User: The target is a bacterial methyltransferase type 11 domain-containing protein.

Target sequence: MIIRLKYELKFHDHSLMKLHLGCGNNHKDGFVNIDWRKTGATDIVCDIRKLPYPNNSVMLIETYHAIEHLPRHDFEKALEEWYRILKPGGQLVIECPDFDEIVKNYLKGDEKQLDGIFGLQRFEGDYHLFGYNIKRLTDLLKKCGFAEVLERPPKDYHKKEWPCLRIECLKGNRKG

Starting minibinder: GPTAREKEIFRRMAQLEQQINAVQDEIAAAQANDDEGSEARAEELYRENMKLFFQYQDLEDQLQ

This is the structural model for those sequences.
């Protein structure tokens, strides 16, 4: 199933491009799976802060548990790049740890929540370098020109490890 | 291979992708124009685009 769908995507219209940024070992069918490391799931090895796509060329960007691994000051640069390559009205989907809820659980005595704060630290690059809540992420997205910023229930399996958040938004109009 | 139900979901998702692409092209055209009618049209198209993405993601959820 996965192999056949992946093969069929080679023949699809590239104007319908969907990107899965920071994919790690998690291949998503129908998406171009991108990570800075080569894995069994990676279609393109690339820095997600500088992507080899023209302006206004990508329909949809999804990223799951990737932004917390970026240095704090690099995420805004990544958002500017994602905005650049998204088509007008193109969608950005982000899931990541919910820092506020993780801290609340930690303060109630659940010390396993430290893994959600600092990362599992199993290898270099597995550290969490910054924490996001809905407000902080929403403010930054709006600053970078994203519109229709909306919280939704998280869907990724990481919600079984610690509290997570999901935001969906669209490339807005910067004409002014 | 995928089941008959899964194939139908993939077909509907592909159809939505084409509709989303068409709406996004219309947004680009409306945003390139400065008049008041084009601004209102762009806002209408953004709402339609958002509705189509909702349907797309709802279909994707049925695969899991």
């Amino acid at each position: 199933m996965i192999i056949r769908l992946k093969y069929e995507l080679k023949f699809h219209d590239h104007s319908l491009m969907k990107l899965h940024l920071g994919c790690g070992n998690n291949h998503k069918d129908g998406f171009v799976n991108i990570d800075w490391r080569k894995t069994g799931a990676t279609d393109i090895v690339c820095d997600i802060r500088k992507l080899p796509y023209p302006n206004n060329s990508v329909m949809l960007i999804e990223t799951y548990h990737a932004i917390e691994h970026l240095p704090r000051h690099d995420f805004e640069k990544a958002l500017e790049e994602w905005y650049r390559i998204l088509k007008p009205g193109g969608q950005l989907v982000i899931e990541c740890p919910d820092f506020d809820e993780i801290v609340k659980n930690y303060l109630k005595g659940d010390e396993k929540q430290l893994d959600g704060i600092f990362g599992l630290q199993r290898f270099e690059g597995d550290y969490h370098l910054f924490g996001y809540n809905i407000k902080r992420l929403t403010d930054l997205l709006k600053k970078c020109g994203f519109a229709e910023v909306l919280e939704r229930p998280p869907k990724d399996y990481h919600k079984k490890e610690w509290p997570c958040l999901r935001i969906e938004c669209l490339k807005g109009n910067r004409k002014g | 291979g995928p089941t008959a139900r899964e194939k139908e979901i993939f077909r509907r998702m592909a159809q939505l992708e084409q509709q989303i692409n068409a709406v996004q092209d219309e947004i680009a055209a409306a945003q390139a124009n400065d008049d008041e009618g084009s601004e209102a049209r762009a806002e209408e198209l953004y709402r339609e685009n958002m509705k189509l993405f909702f349907q797309y993601q709802d279909l994707e959820d049925q695969l899991q």

Model: All structures and effects on binding here are computational predictions, not experimental measurements.

User: The first trial changes the binder's phenylalanine 53 to methionine. What happens?

Model: The replacement is expected to hurt. On the binder's second helix, Phe53 rests against the target's Leu60, Gln91 and Leu170, while methionine reaches only Gln91. A broad ring probably covers the greasy leucines better than a thin chain. Phe53 stays.

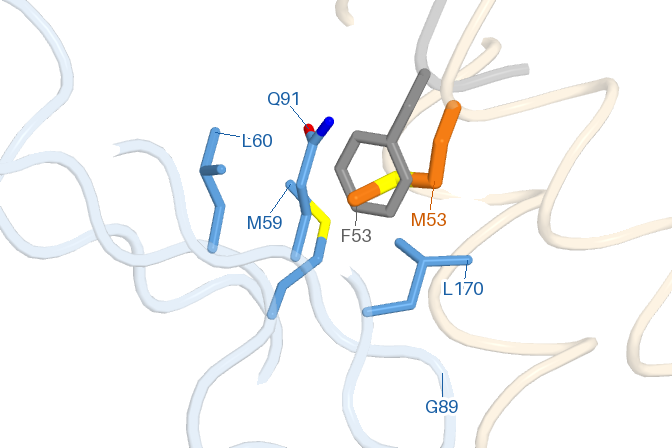
Phenylalanine 53 to methionine near target Leu60, Gln91 and Leu170, with the old side chain gray, the new one orange and target residues blue. Throughout, dashed lines are the polar contacts of just the one model drawn; a bond that most other predictions lack is treated as absent in the text.

User: What about proline 2 to threonine?

Model: The predicted effect is neutral. Neither residue makes lasting target contact from this loop. The binder's Gln24 gains a hydrogen bond to the backbone of target Met59, but the working design keeps proline.

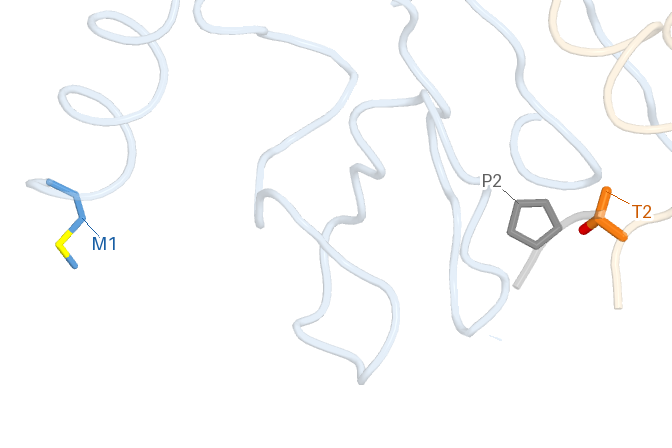
Proline 2 to threonine, with target Met1.

User: And asparagine 49 to histidine?

Model: Binding is far less likely, by the model, which cannot place the variant reliably. Asn49, on the second helix, lies against target Gly89 and hydrogen-bonds to its backbone. Histidine's bulkier ring may not fit so close to the main chain, and Asn49 is retained.

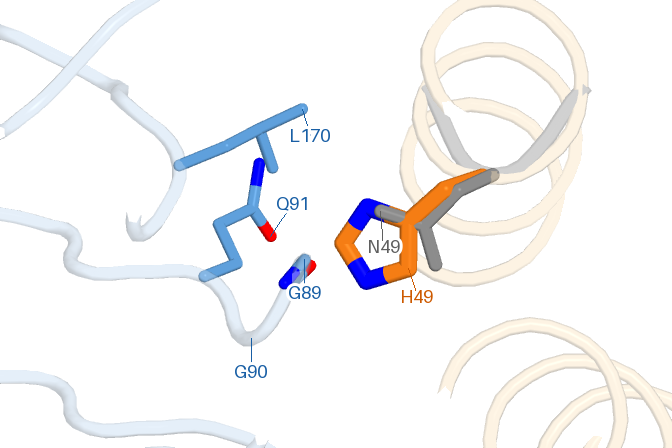
Asparagine 49 to histidine, overlaid on the earlier pose by target Gly89 and Leu170.

User: What if we combine alanine 28 to valine, glutamine 31 to lysine, tyrosine 46 to tryptophan and phenylalanine 53 to glutamine?

Model: The predicted effect is strongly negative, with no dependable pose. Beforehand, Ala28 grazes target Pro88, Gln31 meets Asn173 and Lys175, and Tyr46 lies along Gly89 and Leu170 through Gly172. Losing the Phe53 ring is a plausible cause, given the methionine result, but these replacements cannot be judged separately. All are dropped.

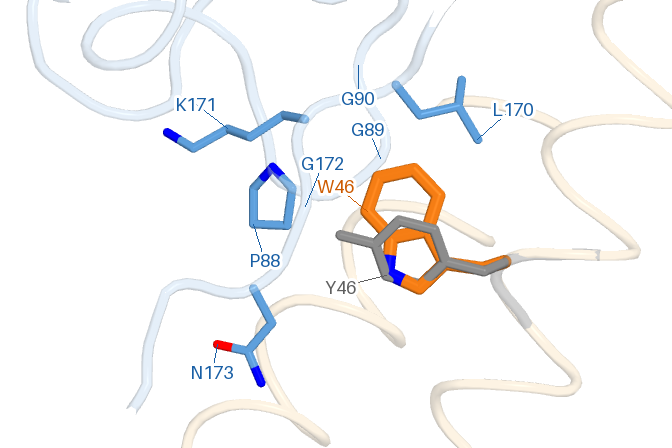
Tyrosine 46 to tryptophan, overlaid on the earlier pose by target Gly89, Leu170 and Lys171.

User: How does glutamate 17 to tyrosine fare?

Model: It is expected to hurt badly. Glu17, on the first helix, forms a salt bridge with target Lys18 and touches Met59. Tyrosine still meets Met59 and reaches His14 and Met17, but loses Lys18. The charge pairing seems worth more than the added surface, so Glu17 remains.

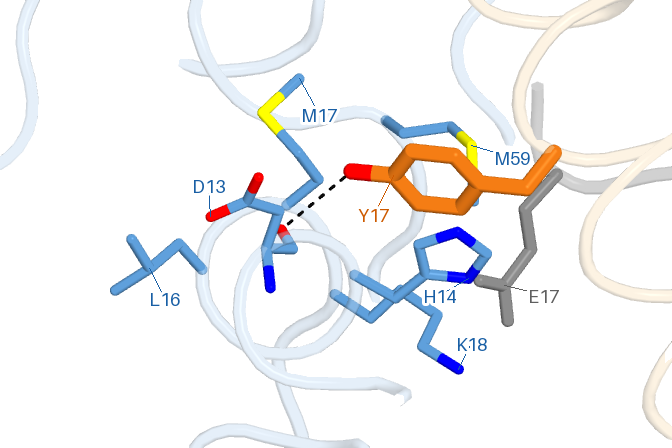
Glutamate 17 to tyrosine amid target His14, Met17, Lys18 and Met59.

User: Next come glutamine 24 to valine, aspartate 34 to tryptophan, phenylalanine 54 to glutamine and tyrosine 56 to threonine.

Model: By the model, this variant is much less likely to bind. Val24 trades target Gly89 for Met59, Trp34 touches Lys175 without the old salt bridge, Gln54 only brushes Arg152, and Thr56 lacks tyrosine's hydrogen bond to Lys18. The binder also shifts, loosening Glu17 from target Lys18 and Met59. No single cause is isolated, and the set is discarded.

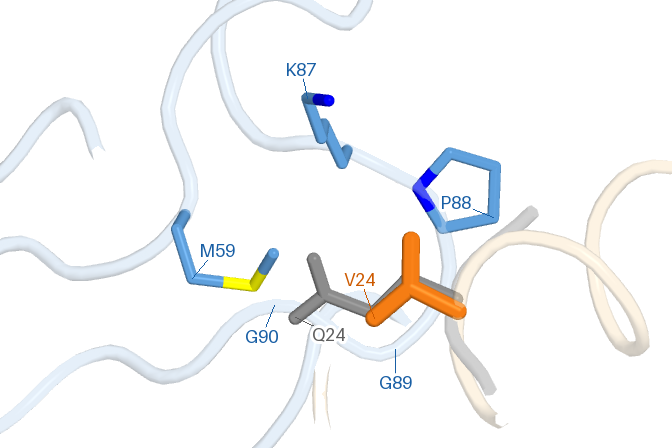
Glutamine 24 to valine near target Met59, Lys87 and Gly89.

User: What does aspartate 35 to serine do?

Model: It is expected to make no real difference. Both residues sit in the loop between the helices without a stable target partner. The binder's Tyr46 picks up target Asn173, to no evident benefit, and Asp35 stays.

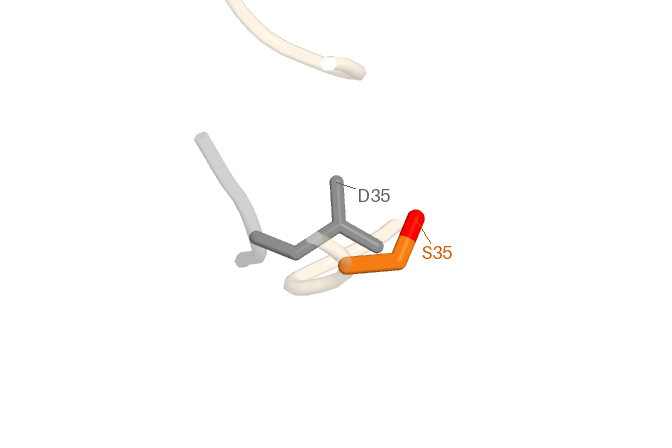
Aspartate 35 to serine, with the old binder overlaid on the new pose and no target residue close enough to draw.

User: And glutamine 31 to tyrosine?

Model: The predicted effect is positive. Near the end of the first helix, tyrosine gives up glutamine's backbone hydrogen bond with target Lys175, keeps Asn173 and adds Pro88. Aromatic rings sit well against proline, which may explain the gain. The binder's Phe53 also reaches target Gly90, and Gln57 reaches Lys155 and Glu168. Tyr31 joins the working design.

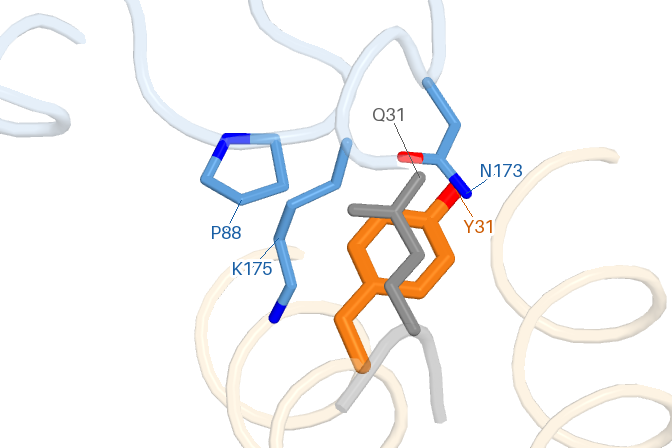
Glutamine 31 to tyrosine beside target Pro88, Asn173 and Lys175.

User: How about asparagine 21 to serine?

Model: Binding is about equally likely, by the model. Midway along the first helix, serine preserves the hydrogen bond to target Lys87 and exchanges contact with Leu16 for hydrogen bonding to Ser15. The binder's Arg47 gains a salt bridge while Asp61 loses its own, perhaps evening things out. The working design keeps Asn21.

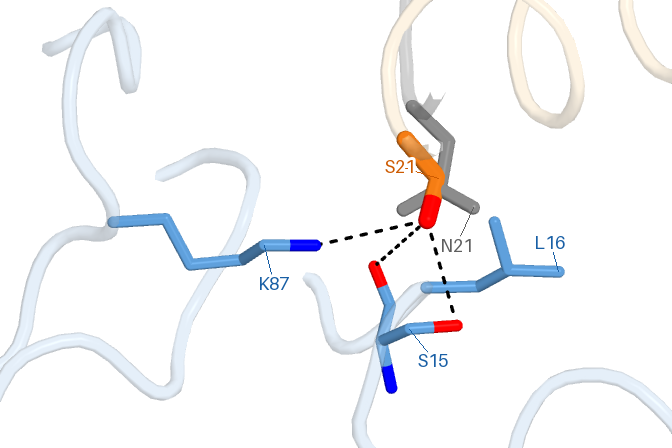
Asparagine 21 to serine near target Ser15, Leu16 and Lys87.

User: What follows from glutamate 17 to lysine?

Model: This is expected to hurt severely, and no trustworthy pose emerges. The reversal would put a positive charge beside target Lys18, probably turning attraction into repulsion. Like tyrosine, lysine cannot supply the salt bridge, and Glu17 is kept.

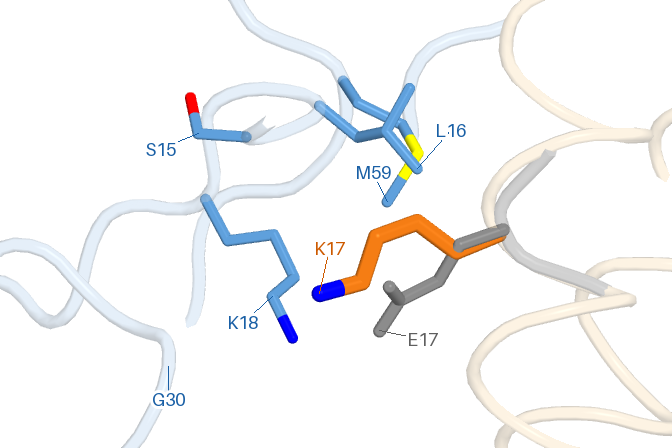
Glutamate 17 to lysine, overlaid on the earlier pose by target Lys18 and Met59.

User: And tyrosine 46 to leucine?

Model: The model makes this variant more likely to bind. Tyrosine touches target Gly89, Leu170 and Lys171, hydrogen-bonding to the last one's backbone, whereas leucine meets only Leu170. The binder's Met50 loses contacts too, while Asn21 and Gln24 gain hydrogen bonds to target Ser15 and the Met59 backbone. A smaller hydrophobic residue may let the first helix settle better, though the contacts do not clearly explain the gain. Leu46 is carried forward.

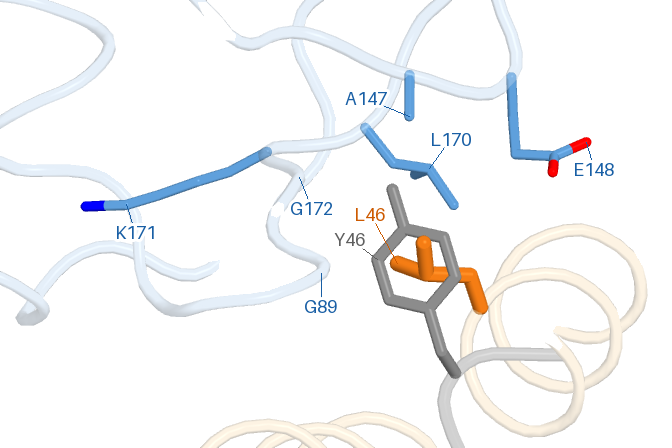
Tyrosine 46 to leucine near target Gly89, Leu170 and Lys171.

User: What about glutamine 18 to leucine, asparagine 21 to serine, phenylalanine 54 to lysine and tyrosine 56 to leucine together?

Model: The combination is expected to help. Leu18 takes over glutamine's contact with target Leu16, a natural hydrophobic pairing, and Ser21 keeps the bond to Lys87 but leaves Ser15 and Leu16. Lys54 gives up phenylalanine's hold on target Leu150 and most of it on Arg152, while Leu56 loses the bond to Lys18. Meanwhile, the binder's Met50 regains target Glu148 and Leu170, and Phe53 adds Met59. That central packing may outweigh the losses, but no replacement can be credited alone. All enter the working design.

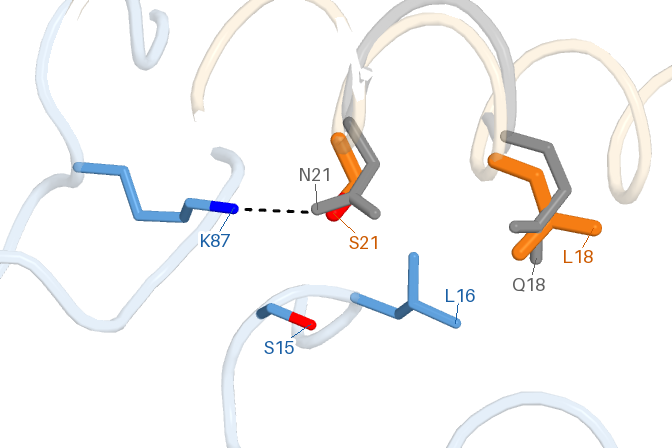
Asparagine 21 to serine and glutamine 18 to leucine, with target Ser15, Leu16 and Lys87.

User: Now take phenylalanine 10 to leucine, glutamate 17 to aspartate, tyrosine 31 to lysine and lysine 54 to aspartate.

Model: Their predicted effect is negative. Leu10 loses phenylalanine's contact with target Arg4. Lys31 still touches Asn173 but loses its backbone hydrogen bond, along with Pro88 and Gly172. Asp17 preserves the bridge to target Lys18, and Asp54 pairs with Arg152 but sits near the like-charged Glu168. The missing rings may be responsible, though neither is tested alone here. The working design stands.

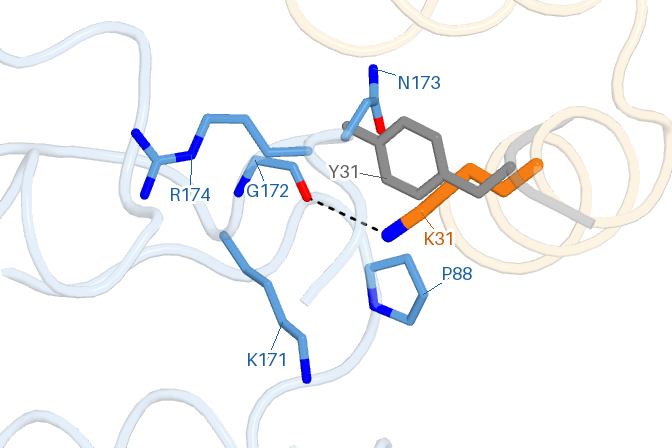
Tyrosine 31 to lysine near target Pro88, Gly172 and Asn173.

User: How about glutamine 24 to phenylalanine, alanine 28 to glutamate, methionine 50 to tyrosine and aspartate 61 to glutamate?

Model: The binder becomes less likely to bind, by the model. Phe24 adds target Gly90 but cannot hydrogen-bond to the Met59 backbone as glutamine does. Glu28 still touches Pro88, and Glu61 still pairs with Lys155. Tyr50 bonds to target Glu168 but leaves Glu148 and Leu170. The binder's Ser21 and Asp25 both lose target Lys87, and Leu18 loses Leu16, suggesting the set unseats the first helix. None is adopted.

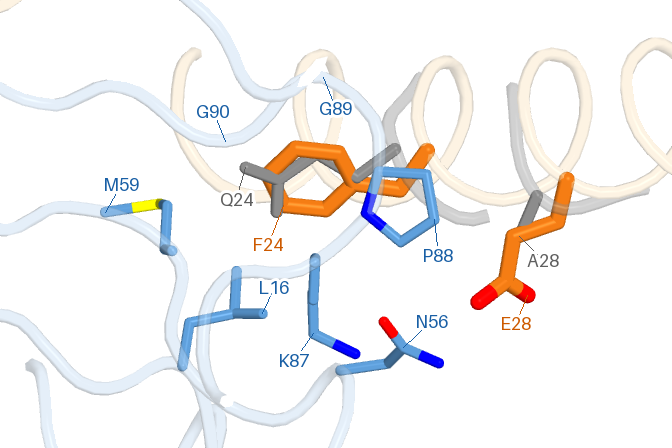
Glutamine 24 to phenylalanine and alanine 28 to glutamate, by target Met59, Lys87, Pro88 and Gly89.

User: And glutamate 17 to threonine, serine 21 to leucine, leucine 46 to arginine and glutamate 60 to glutamine?

Model: A large negative effect is predicted, and the binder's placement is uncertain. The set removes the acids that pair with target Lys18 and Lys28, takes away the hydroxyl bonded to Lys87, and puts a charge where leucine meets Leu170. Any of these could contribute, and the working design is unchanged.

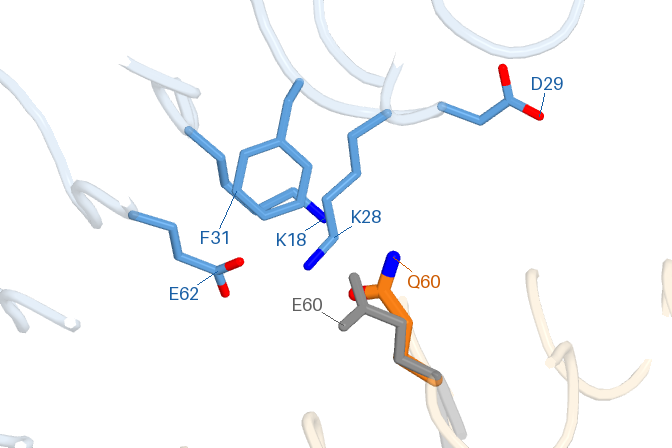
Glutamate 60 to glutamine, overlaid on the earlier pose by target Lys28 and Glu62.

User: What happens with glutamine 24 to methionine, alanine 28 to tyrosine, tyrosine 31 to serine and glutamate 60 to tyrosine?

Model: They are expected to hurt greatly, leaving no credible pose. The binder gives up the side chains that bond to the target's Met59 backbone, cover Pro88 and pair with Lys28. Tyr28 might also crowd Pro88 where alanine fits. The causes cannot be separated, and the set is left out.

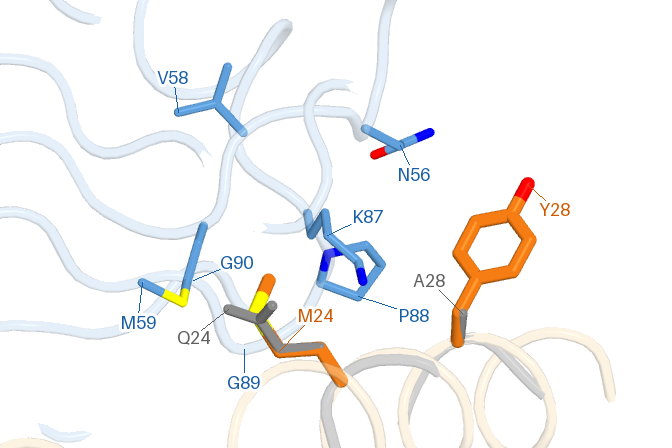
Glutamine 24 to methionine and alanine 28 to tyrosine, overlaid on the earlier pose by target Met59, Pro88 and Gly89.

User: What about glutamine 57 to lysine?

Model: The predicted effect is negligible. Gln57, on the second helix, hydrogen-bonds to target Gln91 and Glu168. Lysine keeps Gln91, loses Glu168 and approaches the positive Arg166. The contacts do not explain why this costs so little. Gln57 stays.

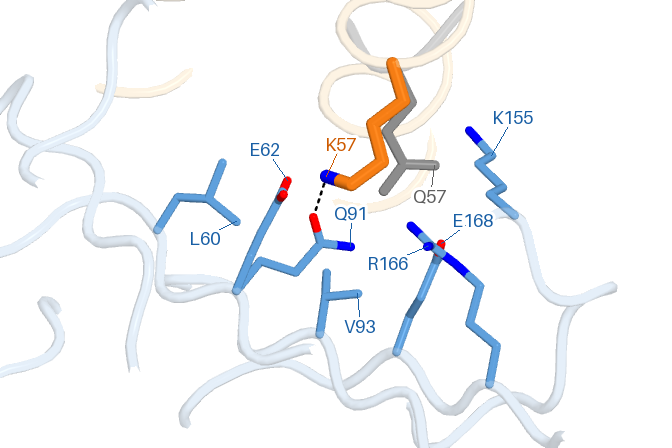
Glutamine 57 to lysine among target Gln91, Arg166 and Glu168.

User: Which design comes out best?

Model: The working design, with Leu18, Ser21, Tyr31, Leu46, Lys54 and Leu56, has a confidently modelled interface and is predicted to be far more likely to bind than the start.

Its sequence is: GPTAREKEIFRRMAQLELQISAVQDEIAAAYANDDEGSEARAEELLRENMKLFKQLQDLEDQLQ

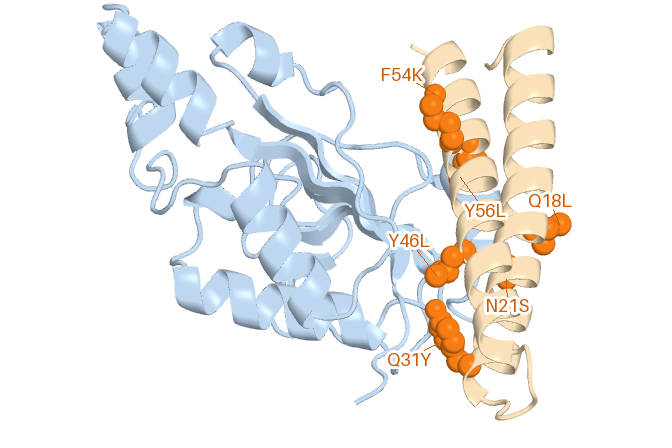
The final complex, with the target pale blue, the binder pale orange and side chains that differ from the start as orange spheres.

User: What does this target want from a binder?

Model: The predictions favor a hydrophobic center edged with polar partners. Binder Phe53 covers target Met59, Leu60 and Leu170, supported by Met50 and a compact Leu46 at Leu170, while an aromatic residue at binder position 31 suits target Pro88. Binder position 17 needs an acid facing target Lys18, and Asn49 suits the Gly89 backbone.

Less directly, the predictions favor keeping binder Gln24 against the target's Met59 backbone, a small hydrogen-bonding residue at position 21 for Lys87, and binder Asp25, Glu60 and Asp61 opposite target Lys87, Lys28 and Lys155. Binder positions 2, 35 and 57 tolerate the replacements tried. The changes to avoid are removing or reversing the charge at 17, putting a bulky ring at 49 and giving up the ring at 53.